Engineer: The target is a bacterial glycosyltransferase involved in cell wall biosynthesis: MEKTFNIDDPFAFTVCRIEPENNVHLLLQAFSESPKMLLVIVGNWAYSTYGKFLKEKYVNSSSVILHDPIYDQQKLNALRSRCTLYLHGHSCGGTNPSLVEAMYLGLPIAAYDCNFNRETTENHALYFKSAEELNELIHLLNPEKLQFVAQSMKTVADRRYTWKRIAKCYACIL

The starting nanobody, numbered sequentially, is: QVQLVESGGGLVQAEGSLRLSCLVSGDTSDVIYMGWYRQAPGKQREFVARISDGGDTGYADSVRGRFTISKDNSKKTLYLQMGSLQPEDTAVYYCRLVGARAYWGQGTQVTVSS

Structure prediction before any mutation:
């Protein structure tokens, strides 16, 4: 199925544990300050004091949705595949299966700027290290850049990764 | 498979009030959020108000304090209560639902006379 970005009603998406190493605070700050597009973050906001604090701080923002966990994988995958921009905030090491899955789906990706994420995406994603950088990125996006990044992510994934390798990574997480 | 039908539009005098409704049919168990958007002649469609499935609301700055979004899950209906209407609010108003798929209604015309 050909990927079509929703330019009329764009949204950025991430799903992660609501923990500091996923830089959720940076994502929320970037999309709440001078907002350009909606951010939907799916995760367990009640898991820790970090998540509870962020929920309290941002629940009334018109530019973010702090969504509770989605256990229906078809629903989660449909939402992920329809996003305008996939955000990968994880800063800790190793090849991250969720990043590789997003690349394989051919999503435009902005990733936290660390060596592991740059290696996984072969420097072909968009990168940010602060809320200011991320905000600047989202204000400069256009359909042509989004399509270019998405195509680059699919190309890297098809060359470097396989479904067998991706499935093995998910099994290790469980 | 989901259908959205807006109603409640019409002609209203400035400073008046109007309540829009959006009746939702089909399977809505996977809804993330619903919202209202509007499009004035010759302009791009713009965000008006949003409500998440958990009830959190957001508004465009131009309508904050004048409009209230709400929903009634038992009636499968989304509402937009519009108060202190001005001629600049004249537009076609669209209902939107986003979940596993995204849907638009066909719109309802709101015209605010001076």
């Amino acid at each position: 199925m050909e990927k079509t970005f929703n330019i009329d009603d764009p949204f950025a998406f991430t799903v992660c544990r609501i923990e500091p190493e996923n830089n959720v605070h940076l994502l929320l700050q970037a999309f709440s300050e001078s907002p350009k597009m909606l951010l939907v973050i799916v995760g367990n906001w009640a898991y820790s004091t970090y998540g509870k604090f962020l929920k309290e701080k941002y629940v009334n923002s018109s530019s973010v949705i702090l969504h509770d966990p989605i256990y229906d994988q078809q629903k989660l995958n449909a939402l992920r595949s329809r996003c305008t921009l996939y955000l990968h905030g994880h800063s800790c090491g190793g090849t991250n299966p969720s990043l590789v899955e997003a690349m394989y789906l051919g999503l435009p990706i902005a990733a936290y700027d660390c060596n592991f994420n740059r290696e996984t995406t072969e420097n072909h994603a968009l990168y940010f290290k602060s809320a200011e950088e991320l905000n600047e990125l989202i204000h400069l996006l256009n359909p042509e850049k989004l399509q270019f990044v998405a195509q680059s992510m699919k190309t890297v994934a098809d060359r470097r990764y396989t479904w067998k390798r991706i499935a093995k990574c998910y099994a290790c997480i469980l | 498979q989901v259908q959205l039908v807006e109603s409640g539009g019409g002609l209203v005098q400035a400073e008046g009030s109007l309540r829009l409704s959006c009746l939702v049919s089909g399977d809505t168990s996977d809804v993330i959020y619903m919202g209202w958007y509007r499009q004035a002649p010759g302009k791009q469609r713009e965000f008006v108000a949003r409500i998440s499935d958990g009830g959190d609301t957001g508004y465009a700055d131009s309508v904050r304090g004048r409009f209230t979004i709400s929903k009634d899950n038992s009636k499968k209906t989304l509402y937009l209560q519009m108060g202190s209407l001005q001629p600049e609010d004249t537009a076609v108003y669209y209902c939107r639902l986003v979940g596993a798929r995204a849907y638009w209604g066909q719109g309802t015309q709101v015209t605010v006379s001076s």

Analyst: All structures, and all gains or losses in binding, are computed rather than measured.

Engineer: What happens with arginine in place of the binder's Ser29 and asparagine in place of Asp30? In CDR1, Ser29 grazes the target's Lys75 and Asp30 rests against it.

Analyst: The pair is predicted to weaken binding, and the mutant cannot be placed reliably. Making the loop more positive beside a lysine may be unfavorable.

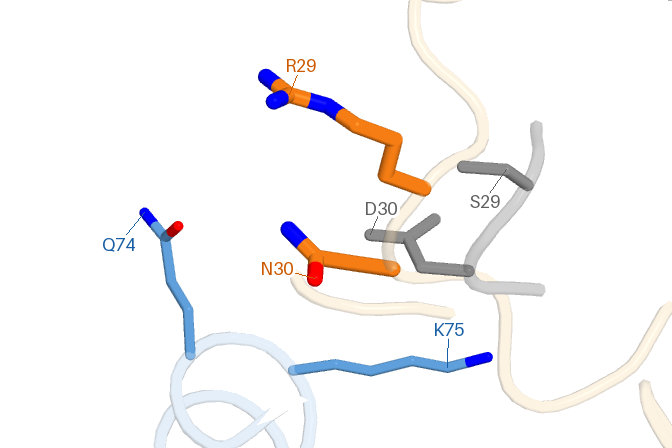
Arg29 and Asn30 near target Gln74 and Lys75, with old side chains gray, new ones orange and target residues blue. Only one of the repeated predictions is pictured each time, with dashes for its possible hydrogen bonds; the discussion ignores those that don't recur across predictions.

Engineer: How about serine in place of Ile32, asparagine in place of Asp53 and alanine in place of Gly58? Ile32 contacts the target's His67, Lys75 and Leu79, Asp53 hydrogen-bonds to His67, and Gly58 has no lasting contact.

Analyst: Predicted binding weakens, with no dependable pose. Losing isoleucine's hydrophobic bulk could matter, but the three effects cannot be separated.

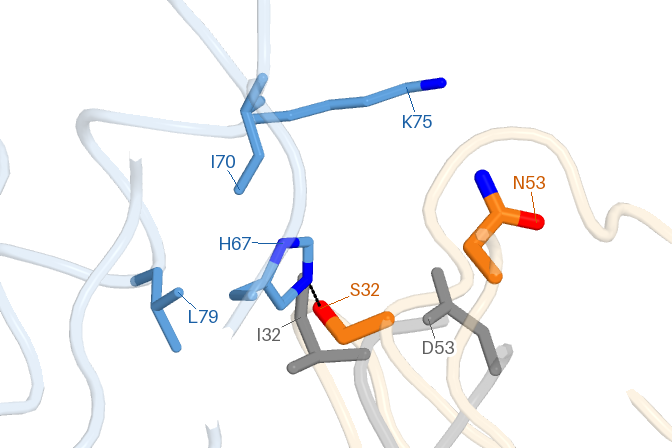
Ser32 and Asn53 with target His67, Lys75 and Leu79.

Engineer: And lysine in place of Arg50, which lies against the target's Ile65 from CDR2?

Analyst: That is predicted to strengthen binding greatly, making this the best design so far. Lys50 keeps the Ile65 contact and hydrogen-bonds to the target backbone at Val59, Ser61 and Val64. Its compact ammonium group probably fits among those carbonyls better than arginine's broad, flat tip.

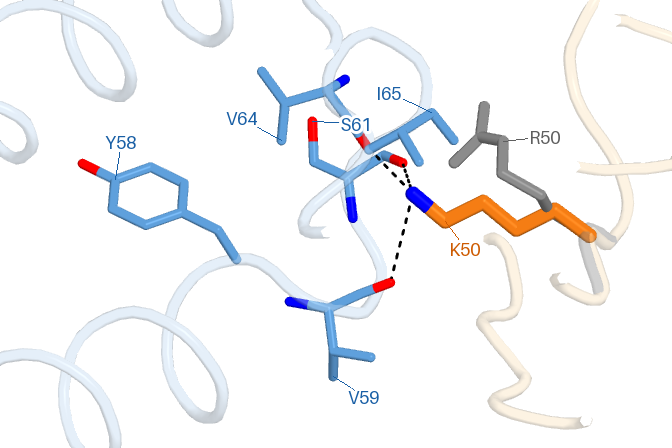
Lysine in place of Arg50 near target Val59, Ser61, Val64 and Ile65, with the old binder overlaid on the new pose.

Engineer: Building on that, what about lysine in place of Gly58 and phenylalanine in place of Tyr59? Gly58 now skims the target's Val59 and Asn60, and Tyr59 makes a backbone hydrogen bond to Asn60.

Analyst: Binding is predicted to weaken sharply, and no trustworthy pose emerges. Phenylalanine could still make a backbone bond, so crowding at position 58 is the likelier, though unproven, cause.

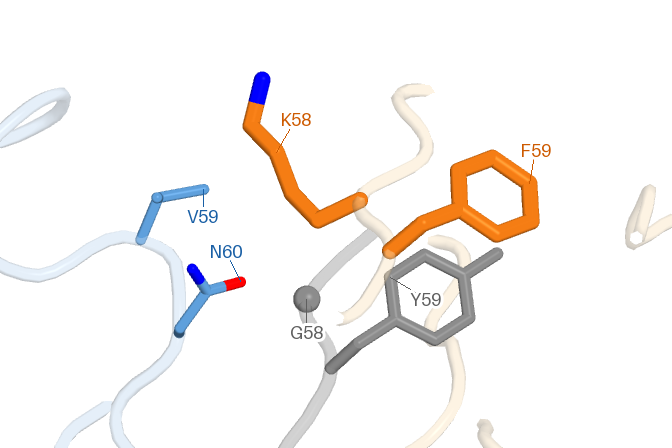
Lys58 and Phe59 beside target Val59 and Asn60.

Engineer: In CDR3, take tryptophan in place of Val98 and proline in place of Ala100. Val98 just reaches the target's Leu38, while Ala100 contacts Ala78 and Arg82, with a backbone hydrogen bond to the latter.

Analyst: Together they are predicted to strengthen binding, so both carry forward. Trp98 hydrogen-bonds to the target's Asp9 and covers Phe11, Leu38, Val40 and Leu79, while Pro100 sits against Phe11 and Arg82. The large ring plausibly fills a hydrophobic patch that valine left mostly open, though proline may contribute too.

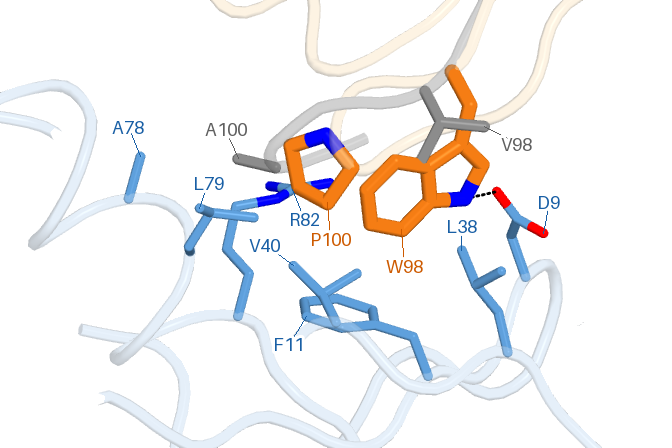
Trp98 and Pro100 with target Asp9, Phe11, Leu38, Val40, Leu79 and Arg82.

Engineer: What does proline in place of Gly58 do, given glycine's light contact with the target's Val59 and Asn60?

Analyst: It is predicted to weaken binding severely, leaving the pose uncertain. This position may need glycine's small size or backbone freedom, which would fit the earlier mutants containing alanine or lysine there.

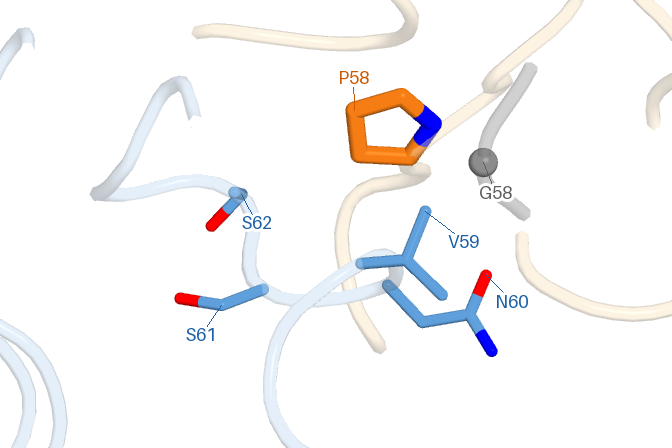
Proline in place of Gly58 near target Val59 and Asn60.

Engineer: Consider arginine in place of Lys50 and proline in place of Ala102. Lys50 has its three bonds to the target backbone, and Ala102 brushes the target's Asp9.

Analyst: Predicted binding is much weaker, without a credible pose. That agrees with the earlier preference for lysine, although proline could also distort CDR3.

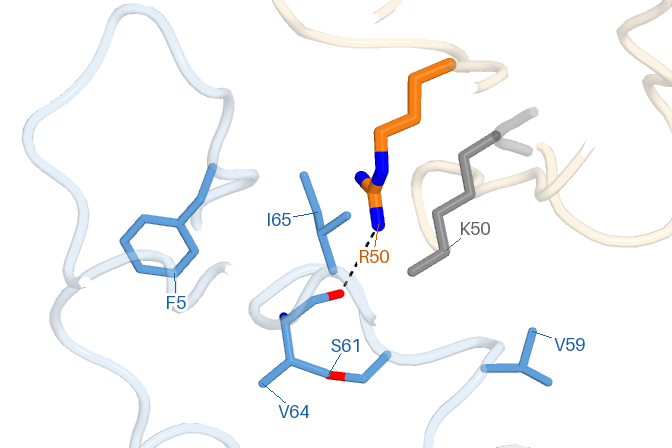
Arginine in place of Lys50 near target Val59, Ser61 and Val64.

Engineer: In the best design so far, Asp53 hydrogen-bonds to the target's His67 and forms a salt bridge with Lys75. What about phenylalanine in place of Asp53?

Analyst: The mutation is predicted to weaken binding greatly. Phe53 only grazes His67, and both polar links disappear, suggesting that this spot needs a hydrogen-bonding side chain.

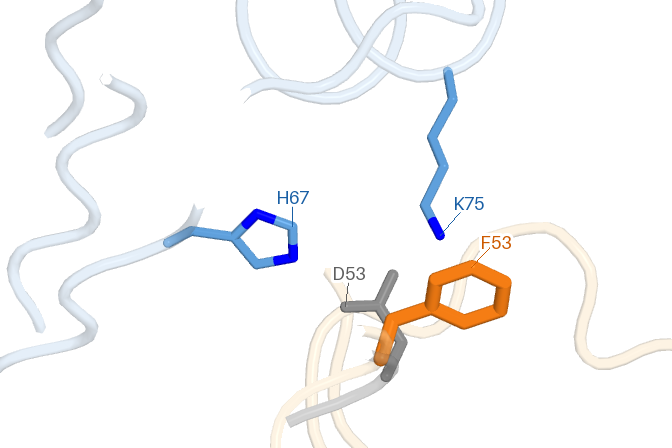
Phenylalanine in place of Asp53 beside target His67 and Lys75.

Engineer: And leucine in place of Asp53, with tyrosine in place of Asp56? Besides those links at 53, Asp56 pairs with the target's Lys55 but lies near the similarly charged Asp68.

Analyst: Predicted binding again weakens steeply. Tyr56 contacts the target's Lys55 and Leu66 and hydrogen-bonds to Asp68, but Leu53 hardly reaches Lys75. The new contacts apparently cannot make up for two lost salt bridges and the His67 bond.

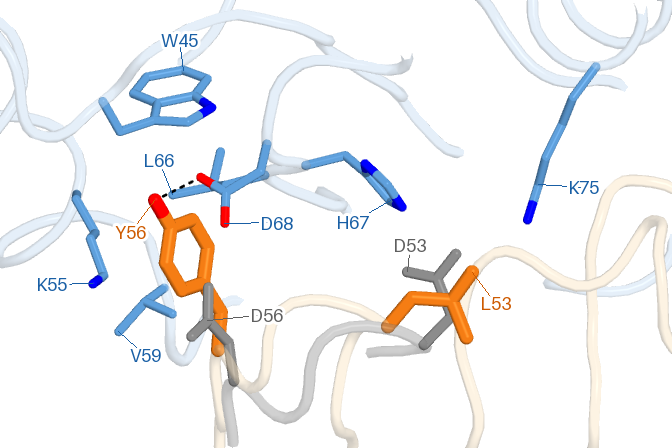
Leu53 and Tyr56 with target Lys55, Leu66, His67, Asp68 and Lys75.

Engineer: What about tyrosine in place of Ser29, which has only marginal contact with the target's Lys75?

Analyst: Predicted binding is essentially unchanged, so serine stays. Tyr29 hydrogen-bonds to the target's Asp72 and leans on Lys75. The contacts don't explain why this brings no gain.

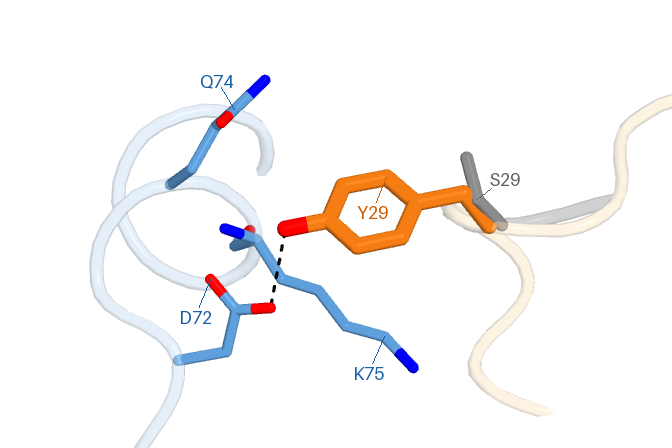
Tyrosine in place of Ser29 near target Asp72 and Lys75.

Engineer: How does glutamine fare in place of Pro100, which rests on the target's Phe11 and Arg82?

Analyst: It is predicted to weaken binding. Gln100 retains both contacts, adds the target's Ala78 and makes a backbone hydrogen bond to Asn6. Proline's advantage may therefore lie in stiffening the loop.

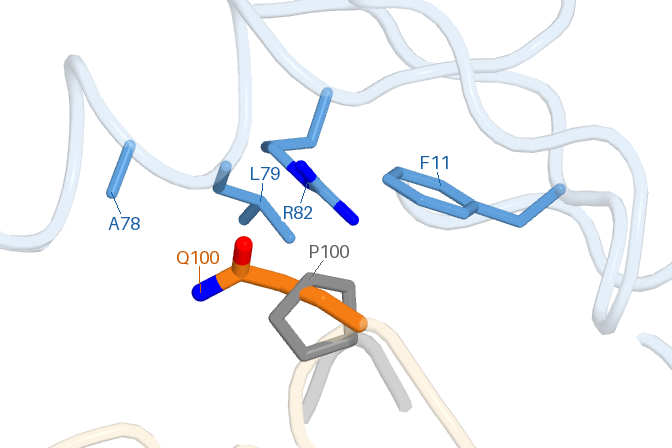
Glutamine in place of Pro100 with target Phe11, Ala78 and Arg82.

Engineer: Now take tyrosine in place of Val31, serine in place of Asp53 and asparagine in place of Asp56. Val31's backbone bonds to the target's Lys75, Asp53 engages His67 and Lys75, and Asp56 sits between Lys55 and Asp68.

Analyst: This combination is predicted to strengthen binding and becomes the best design so far. Tyr31 keeps the backbone bond, and Ser53 hydrogen-bonds to both His67 and Lys75. Asn56 bonds to Lys55, Asp68 and the Leu66 backbone. A neutral amide probably suits neighbors of opposite charge by removing the repulsion, but no single mutation can take the credit.

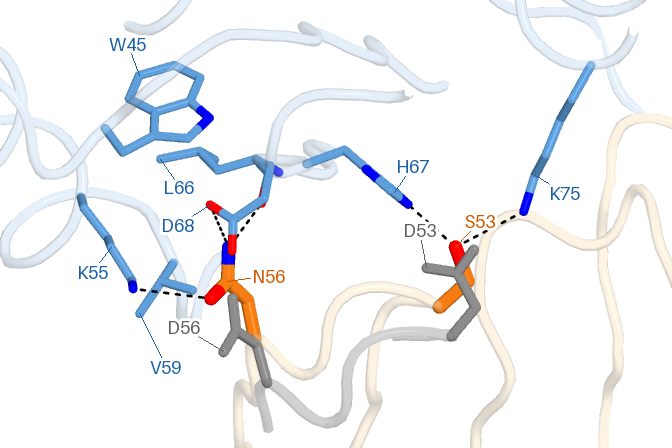
Ser53 and Asn56 with target Lys55, Leu66, His67, Asp68 and Lys75.

Engineer: What follows from tyrosine in place of Ser52 and aspartate in place of Tyr59? Ser52 lightly meets the target's Ile65 and His67, and Tyr59 has its backbone bond to Asn60.

Analyst: They are predicted to weaken binding substantially. Asp59 preserves that bond, and Tyr52 presses on the target's Ile65 and Leu66, bonding to the latter's backbone. However, Lys50 loses its Ile65 contact, Ser53 its Lys75 bond and Asn56 its Lys55 bond. The bulky ring may be displacing CDR2.

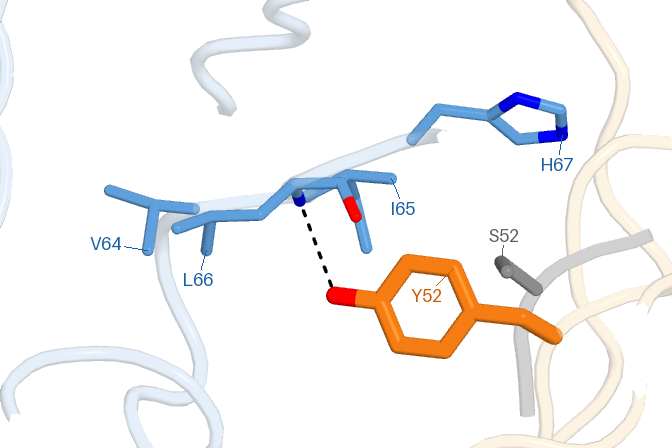
Tyrosine in place of Ser52 beside target Ile65, Leu66 and His67.

Engineer: And arginine in place of Gly58, with phenylalanine in place of Ala102? The old residues skim the target, Gly58 at Val59 and Asn60, Ala102 at Asp9.

Analyst: Much weaker binding is predicted, and the placement is unreliable. This fits the other replacements of Gly58, though phenylalanine may share the blame.

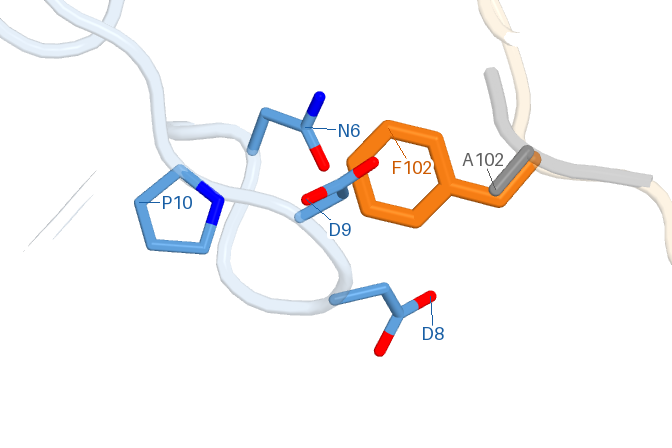
Phenylalanine in place of Ala102 near target Asn6 and Asp9, with the mutant overlaid on the earlier design's pose.

Engineer: What about asparagine in place of Asp30, phenylalanine in place of Ile32 and methionine in place of Ser53? Asp30 now just brushes the target's Lys75, Ile32 contacts Leu79, and Ser53 bonds to His67 and Lys75.

Analyst: These are predicted to weaken binding heavily, with no convincing pose. Methionine is poorly suited to replacing serine's hydrogen bonds, echoing the other nonpolar residues at 53, but the CDR1 mutations could also hurt.

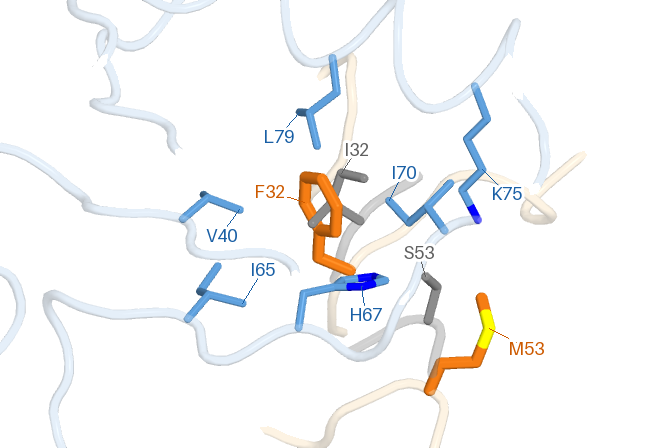
Phe32 and Met53 with target His67, Lys75 and Leu79.

Engineer: Which design is best overall?

Analyst: The one carrying Tyr31, Lys50, Ser53, Asn56, Trp98 and Pro100. It has a confidently modelled interface and is predicted to bind far more strongly than the starting nanobody: QVQLVESGGGLVQAEGSLRLSCLVSGDTSDYIYMGWYRQAPGKQREFVAKISSGGNTGYADSVRGRFTISKDNSKKTLYLQMGSLQPEDTAVYYCRLWGPRAYWGQGTQVTVSS

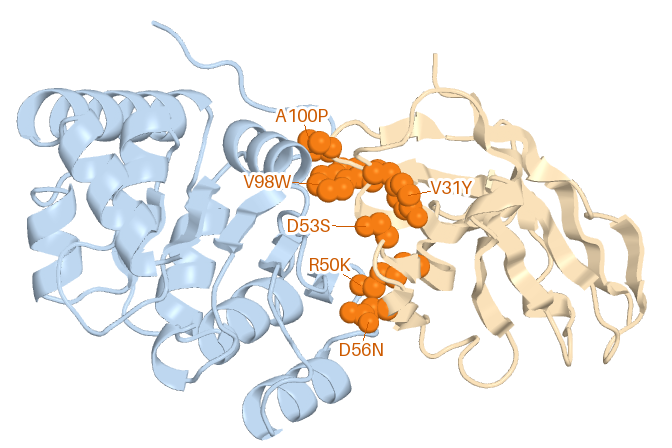
The whole final complex, with the target pale blue, the binder pale orange and side chains that differ from the start as orange spheres.

Engineer: So what does this target want from a binder?

Analyst: In CDR2, the predictions favor lysine at 50 to engage the target backbone at Val59, Ser61 and Val64, a small hydrogen-bonding residue at 53 for His67 and Lys75, and a neutral amide at 56 between Lys55 and Asp68. In CDR3, they favor tryptophan at 98 over the target's Phe11, Leu38, Val40 and Leu79, with proline at 100. The binder's Ile32 and Tyr33 add hydrophobic contact, and its Arg96 pairs with the target's Asp9.

They argue against arginine at 50, nonpolar residues at 53, replacing Gly58 and, less certainly, bulk at 52. Extra contacts alone do not ensure stronger predicted binding, especially when existing hydrogen bonds are lost.